Client: The target is an integrase DNA-binding domain-containing protein from Enterobacterales: METFKFTKAKLESLPPAERGQVEYGDTVVNGLRIRIGTSGVKSFCISRKRNGKFIRAILGRFPDLSIDNARAKALEVLG

The starting nanobody, numbered sequentially along its chain, is: DVQLQASGGGSVQAGGSLRLSCVASQNIVGISWMGWYRQVPGSQRERVALIFGDDTYYAGSVEGRFTISRDNAKNSIYLQMNNLKPEDSAVYYCRAYRGRSYWGQGTQVTVSS

Predicted starting complex, target first:
């Protein structure tokens, strides 16, 4: 899975997916992801495999939900 | 309003190398995601590589063989393609995304066995 440190500039310039959806992971908070479809809408989500099961939840949309708040929410849920 | 000029395509035998270049008309290299895409006739365009600063990403089919790079002073990105295979034959496009997508003209890469 592709990862980078989430910054406002990098998230703002992520291109829409050519088809379906693409996800990128944050290097700061393990399990925090940004999901992008063909429309260009960007949604923070979490995904982690734990004891053979996935924890998966939608946290909110970038930029309405800030990177700092998304990280805080992810740590709370994954915690 | 952003114009991209791609070049460096050509014909090469399998196992060979080519280097693609993409020059942007505005200062966008290093401040936005840019990348290389390719398309075979009758297929959808596919992502080959992306770059933003020091962050790079590759399609699985090209990882280890292709290298994307940038030169901010020349406002350019490059794709070094090594160990080329017939499956790499396609028209290659560069893309920049800044509010919308800006596409370069394609450059043909042809790899013969």
């Amino acid at each position: 899975m592709e990862t980078f440190k989430f910054t406002k500039a990098k998230l703002e310039s992520l291109p829409p997916a050519e088809r379906g959806q693409v996800e990128y992971g944050d290097t700061v908070v393990n399990g925090l992801r940004i999901r992008i479809g063909t429309s260009g809408v960007k949604s923070f989500c979490i995904s982690r495999k734990r004891n053979g099961k996935f924890i998966r939840a939608i946290l909110g949309r970038f930029p309405d939900l800030s990177i700092d708040n998304a990280r805080a929410k992810a740590l709370e849920v994954l915690g | 309003d952003v114009q991209l000029q791609a070049s460096g395509g050509g014909s090469v035998q399998a196992g060979g190398s080519l280097r693609l270049s993409c020059v942007a008309s505005q200062n966008i290299v290093g401040i936005s995601w840019m990348g290389w895409y390719r398309q075979v006739p009758g297929s959808q365009r596919e992502r080959v590589a992306l770059i933003f600063g020091d962050d790079t990403y590759y399609a699985g089919s090209v990882e280890g063989r292709f290298t994307i790079s940038r030169d901010n002073a020349k406002n350019s990105i490059y794709l070094q393609m090594n160990n080329l295979k017939p499956e790499d034959s396609a028209v290659y496009y560069c893309r920049a995304y800044r509010g919308r997508s800006y596409w370069g003209q394609g450059t043909q890469v042809t790899v013969s066995s």

Where do they meet?

Consultant: All structures and binding outcomes here are computed from modelled interfaces, not measured. The site runs along target residues 1 to 4, a helix bearing Ala9, Lys10 and Ser13, the following loop, and a strand ending at Tyr24. Binder Trp33 lies against target Phe4, Lys10, Ser13 and Leu14. Binder Arg47, Asp55 and Arg95 form salt bridges with target Glu2, Lys10 and Glu18, respectively.

Client: Judge F52Y/R95K/S101H: does predicted binding drop?

Consultant: Yes, sharply, with no reliable pose. In the parent sequence, Phe52 in CDR2 touches target Ala9 and Lys10, while in CDR3 Arg95 pairs with target Glu18 and Ser101 has no steady partner. This candidate cannot separate their effects.

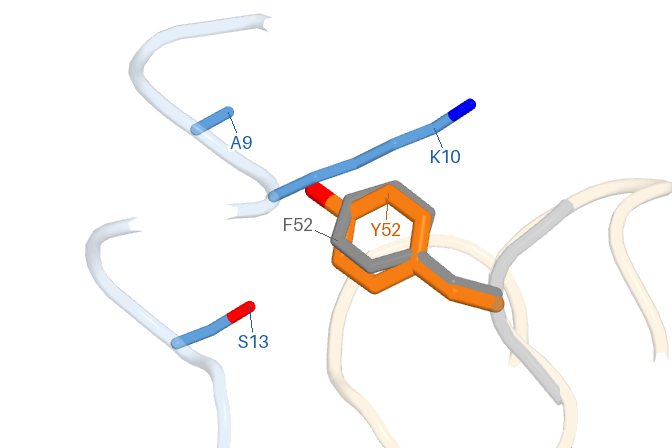
F52Y near target Ala9, Lys10 and Ser13, with the old side chain gray, the new orange and the target blue. Each close-up shows one of several predicted models, with close polar atoms joined by dashes; only those that persist from model to model count as bonds in the text.

Client: Is F52Y alone predicted to bind more strongly?

Consultant: No, it appears far weaker and has no dependable pose. The added hydroxyl may fit poorly beside target Ala9 and Lys10 in this arrangement.

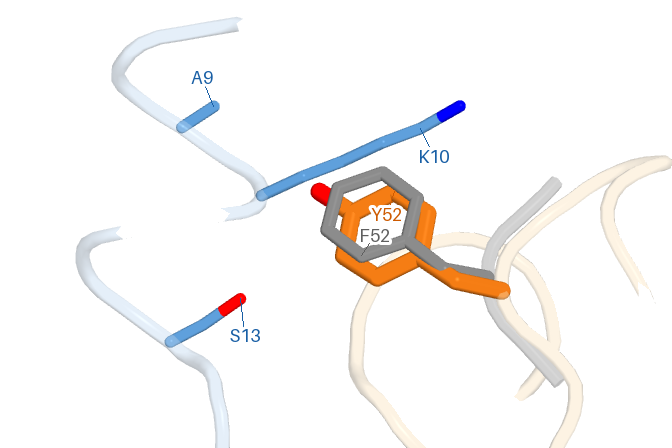
F52Y beside target Ala9, Lys10 and Ser13.

Client: Is R95K bad news for predicted binding?

Consultant: Yes, it suffers badly, and the placement becomes uncertain. Lysine keeps the charge, but may not reproduce how arginine's broad, flat tip lets it pair with target Glu18 while lying against Pro15.

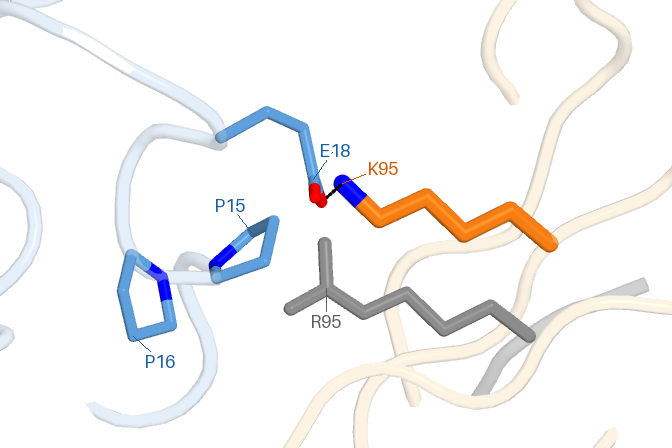
R95K near target Pro15, Pro16 and Glu18.

Client: Does I31N/F52Y/Y97W weaken the modelled interaction?

Consultant: Yes, greatly, leaving no credible pose. Binder Ile31 in CDR1 has no steady contact, whereas Tyr97 in CDR3 covers target Ser13 through Pro16. F52Y is already harmful alone, so the other replacements cannot be judged.

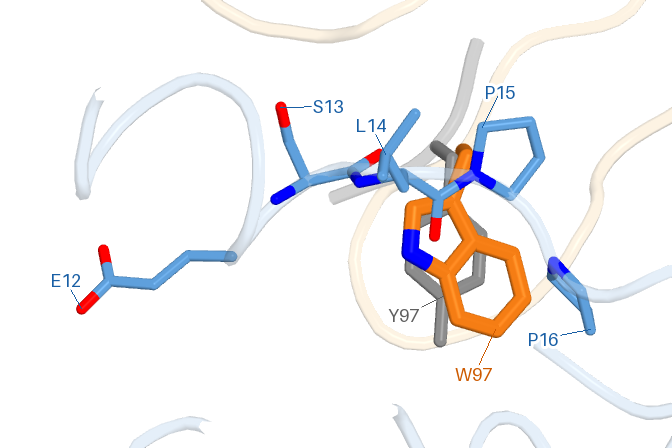
Y97W alongside target Glu12 through Pro16.

Client: Judge S32P: does predicted binding drop?

Consultant: Yes, steeply, and the pose is unresolved. Binder Ser32 only grazes target Ser13. Proline may constrain CDR1 in a way this parent sequence cannot accommodate.

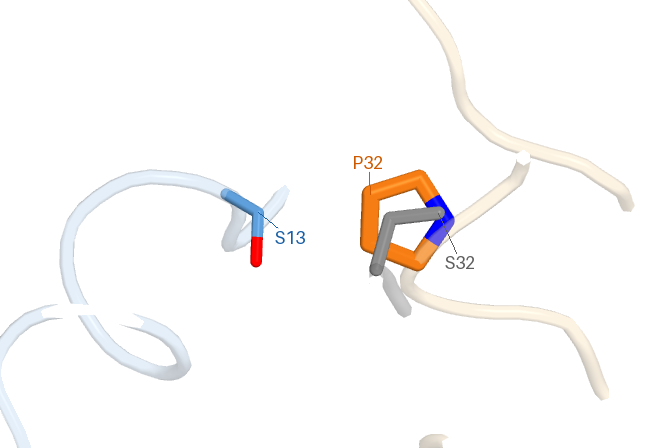
S32P next to target Ser13.

Client: Is V29S/F52Y/Y57V predicted to bind more strongly?

Consultant: Yes, it appears stronger and becomes the parent sequence. Binder position 29 stays off the interface, and Tyr52 keeps target Ala9 and Lys10. Val57 in CDR2 still touches target Glu2 and Phe4, but loses tyrosine's hydrogen bond to the Thr3 backbone.

Framework Arg47 gains packing against target Glu2 and Tyr24 and a bond to the Glu23 backbone. Binder Tyr37 releases target Glu18, Gln44 loses its bond to target Arg19, and Trp33 its backbone bond to target Ser13. Perhaps the smaller valine lets the binder resettle and accept Tyr52, though no replacement earns sole credit.

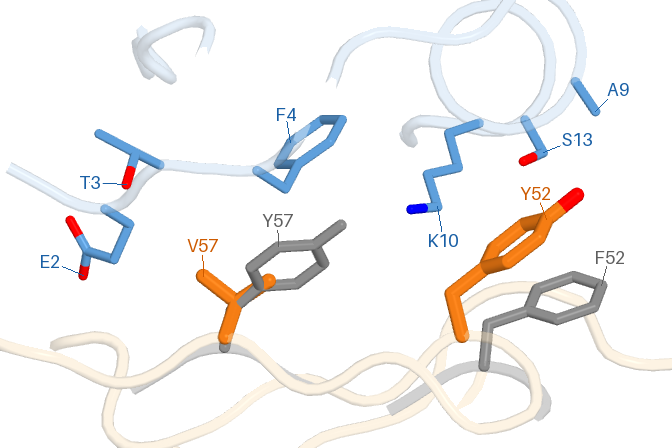
Y57V and F52Y near target Glu2, Phe4, Ala9 and Lys10, with the old binder laid onto the new pose.

Client: Is D55Q bad news for predicted binding?

Consultant: Yes, very, with no trustworthy pose. Neutral glutamine cannot maintain this CDR2 salt bridge to target Lys10, which suggests that the charge matters.

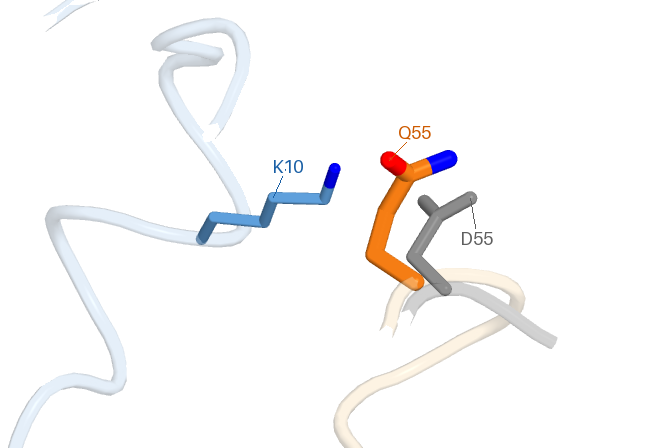
D55Q near target Lys10, with the variant laid onto the earlier pose.

Client: Does Y97A weaken the modelled interaction?

Consultant: Yes, severely, and no firm placement emerges. Binder Tyr97 rests on target Pro15 and Pro16. Aromatic rings pack well against prolines, and alanine probably leaves them uncovered.

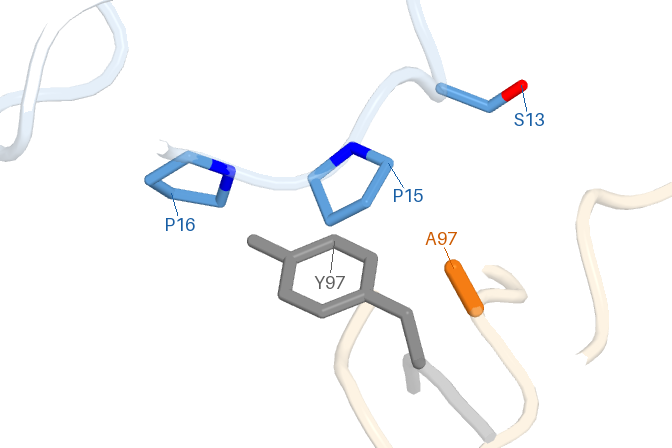
Y97A near target Ser13, Pro15 and Pro16.

Client: Judge W33S/V57N/A59H: does predicted binding drop?

Consultant: Yes, heavily, without a reliable pose. Binder Trp33 in CDR1 fills the center and hydrogen bonds to target Ser13 and the Lys10 backbone. Its loss is the likeliest cause, but Val57 also gives up a nonpolar side chain beside target Phe4, and Ala59 grows near target Glu2.

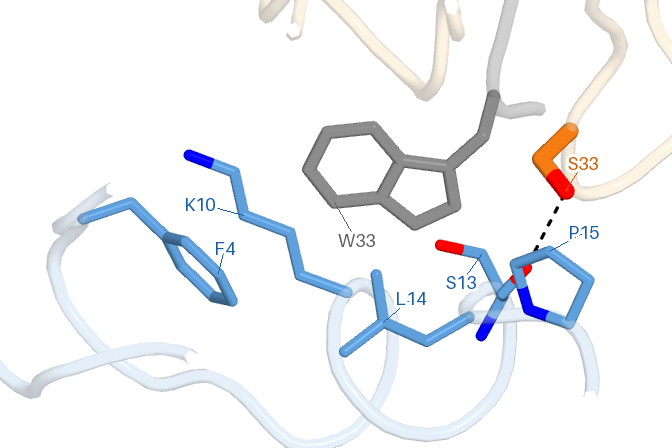
W33S among target Phe4, Lys10, Ser13, Leu14 and Pro15.

Client: Is the reversion Y52F predicted to bind more strongly?

Consultant: No, it appears far weaker, with an uncertain pose. Both rings can touch target Ala9 and Lys10, so contacts do not explain it. The preference seems to have reversed with the replacements at binder positions 29 and 57.

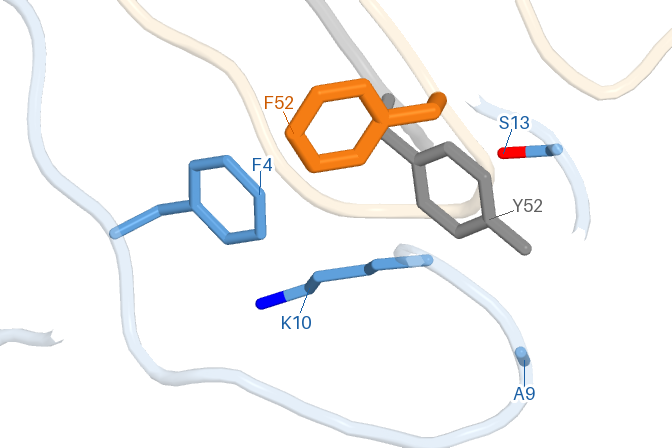
Y52F near target Phe4, Ala9, Lys10 and Ser13.

Client: Is S32P on this parent sequence bad news for predicted binding?

Consultant: No, good news: it rises, and Pro32 is carried forward. The glancing contact with target Ser13 becomes real packing. Proline's rigidity may suit the altered interface, although it did not suit the starting one.

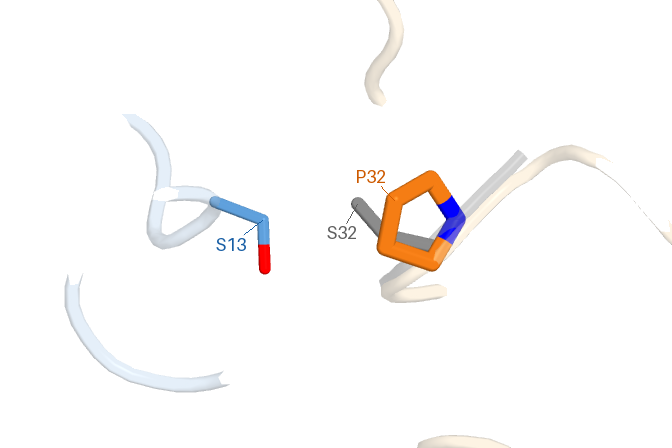
S32P beside target Ser13.

Client: Does V57F weaken the modelled interaction?

Consultant: Yes, greatly. Phe57 keeps target Phe4 but loses Glu2. Binder Trp33 picks up target Pro15, while Arg47 loses its hydrogen bond to target Tyr24. The ring plausibly disturbs the fit that valine allows alongside Tyr52.

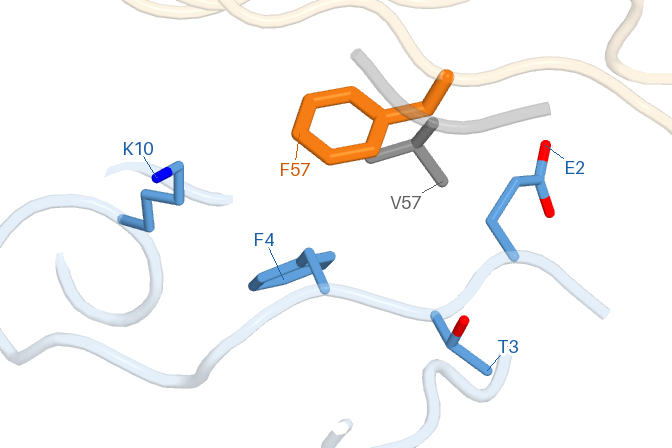
V57F near target Glu2, Thr3, Phe4 and Lys10.

Client: Judge S101H: does predicted binding drop?

Consultant: No, it climbs, and His101 joins the parent sequence. Where serine had no steady partner, histidine reaches target Pro15 and Glu18 and hydrogen bonds to the Pro16 backbone. That apparently outweighs lost packing between binder Gln44 and target Arg19, and between binder Arg95 and target Pro15.

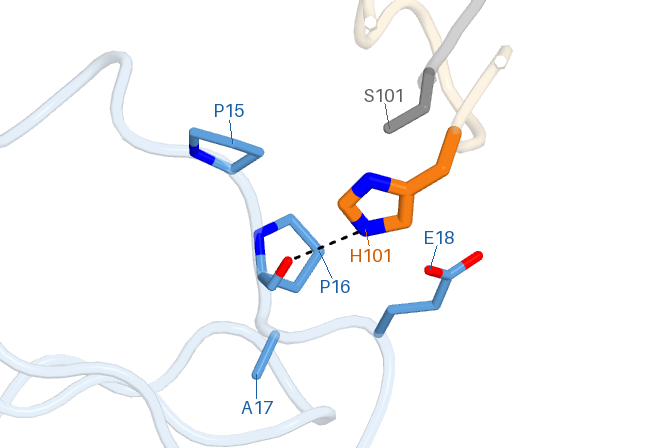
S101H alongside target Pro15 through Glu18.

Client: Is V57D/Y58L/Y97S predicted to bind more strongly?

Consultant: No, it appears far weaker and lacks a dependable pose. Asp57 would put negative charge near target Glu2, and Ser97 removes the ring over the target prolines. Either could hurt, while binder Tyr58 only brushes target Glu2.

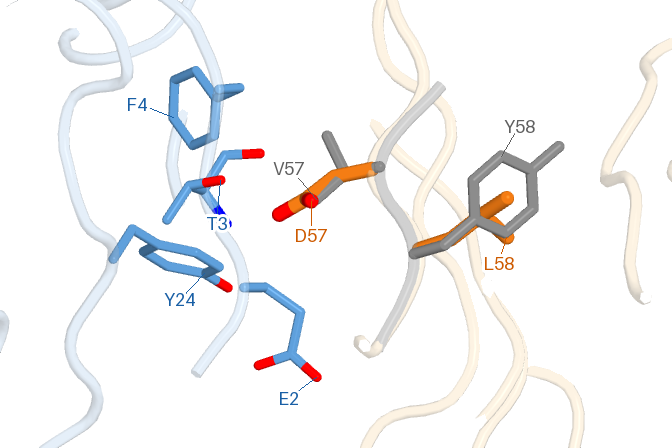
V57D and Y58L near target Glu2, Phe4 and Tyr24, with the variant laid onto the earlier pose.

Client: Is L50M/Y52W/V57A bad news for predicted binding?

Consultant: Yes, it suffers greatly, and the pose is unresolved. Three CDR2 contacts change together: Leu50 against target Tyr24, Tyr52 against the helix, and Val57 against target Glu2 and Phe4. All remain largely nonpolar, so shape may be the difficulty.

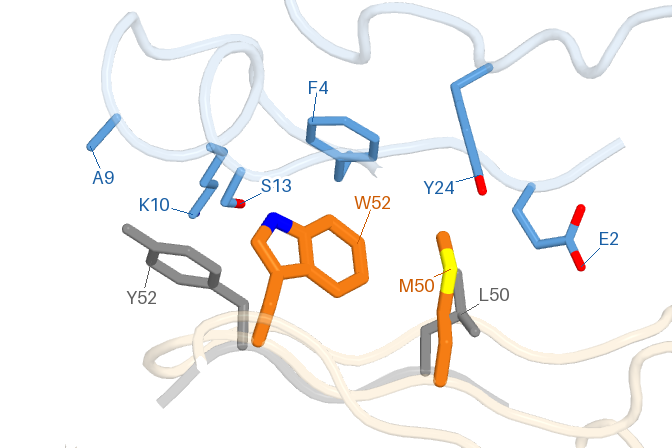
Y52W and L50M near target Phe4, Ala9, Lys10 and Tyr24.

Client: Does Y58R weaken the modelled interaction?

Consultant: Yes, it does. Like tyrosine, Arg58 only skims target Glu2, forming no salt bridge. Binder Trp33 gains target Pro15 and Arg47 loses its bond to target Tyr24, as with V57F, which suggests an indirect effect.

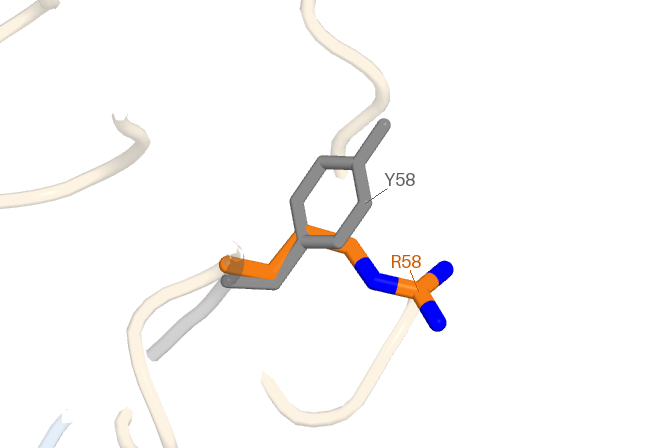
Y58R, with no target residue close enough to be drawn.

Client: Judge P32Y/D55A/Y97F: does predicted binding drop?

Consultant: Yes, sharply, with no credible pose. The binder loses its proline against target Ser13, its charge opposite Lys10, and the hydroxyl on the ring covering Pro15 and Pro16. D55Q makes the charge a suspect, but nothing isolates it here.

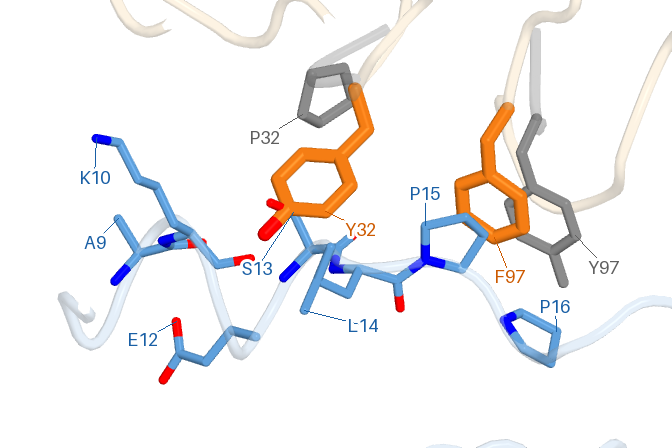
Y97F and P32Y near target Ala9, Lys10, Ser13, Pro15 and Pro16, with the variant laid onto the earlier pose.

Client: Is Y52L predicted to bind more strongly?

Consultant: No, it appears far weaker. Leu52 leaves target Ala9 and contacts Phe4, Lys10 and Leu14. Binder Trp33 loses target Phe4 and Lys10, including the backbone hydrogen bond, and gains Pro15. Leucine seems to displace the tryptophan, and a regained salt bridge from binder Arg95 to target Glu18 does not compensate.

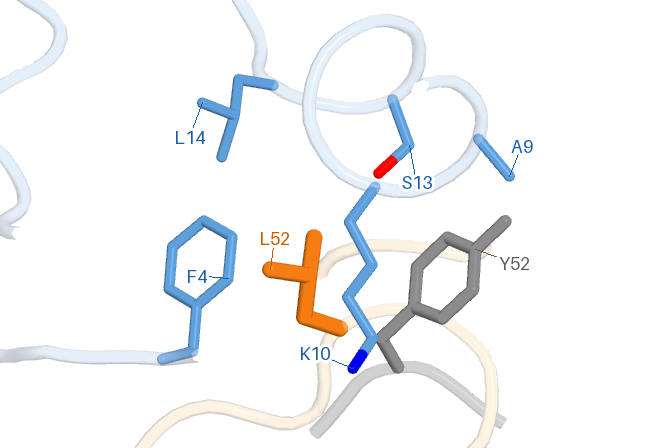
Y52L among target Phe4, Ala9, Lys10, Ser13 and Leu14.

Client: Which design comes out best?

Consultant: The one carrying V29S/S32P/F52Y/Y57V/S101H, with a confidently modelled interface and far better predicted binding than the start: DVQLQASGGGSVQAGGSLRLSCVASQNISGIPWMGWYRQVPGSQRERVALIYGDDTVYAGSVEGRFTISRDNAKNSIYLQMNNLKPEDSAVYYCRAYRGRHYWGQGTQVTVSS

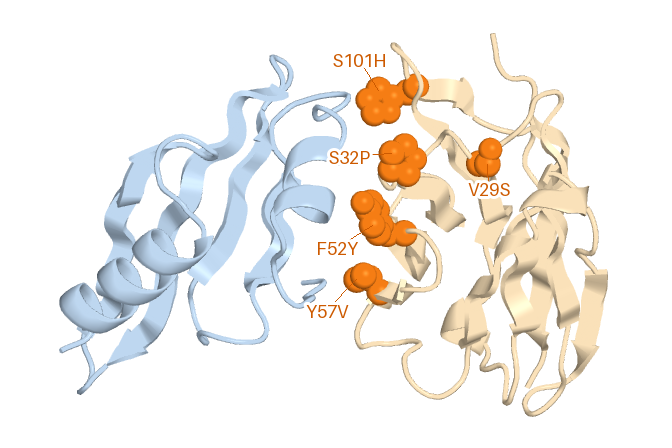
The final complex, with the target pale blue, the binder pale orange and side chains that differ from the start as orange spheres.

Client: What does this target want from a binder?

Consultant: The predictions favor a large aromatic residue, Trp33, against target Phe4 and the helix, flanked by Pro32 at target Ser13 and Tyr52 at target Ala9 and Lys10. That lysine wants a negative partner, supplied by Asp55. Compact Val57 suits target Glu2 and Phe4, while Arg47 bridges Glu2 and joins Leu50 against target Tyr24. The target's proline loop favors rings, Tyr97 and His101, with framework Trp103 hydrogen bonding to target Glu18.

They disfavor neutralizing binder position 55, stripping the ring from 97, putting a ring back at 57, or placing arginine at 58. Lysine at 95 fares poorly in the starting design. Tyr52 and Pro32 are favored only once Ser29 and Val57 are present, so a replacement needs reassessing whenever the rest of the binder changes.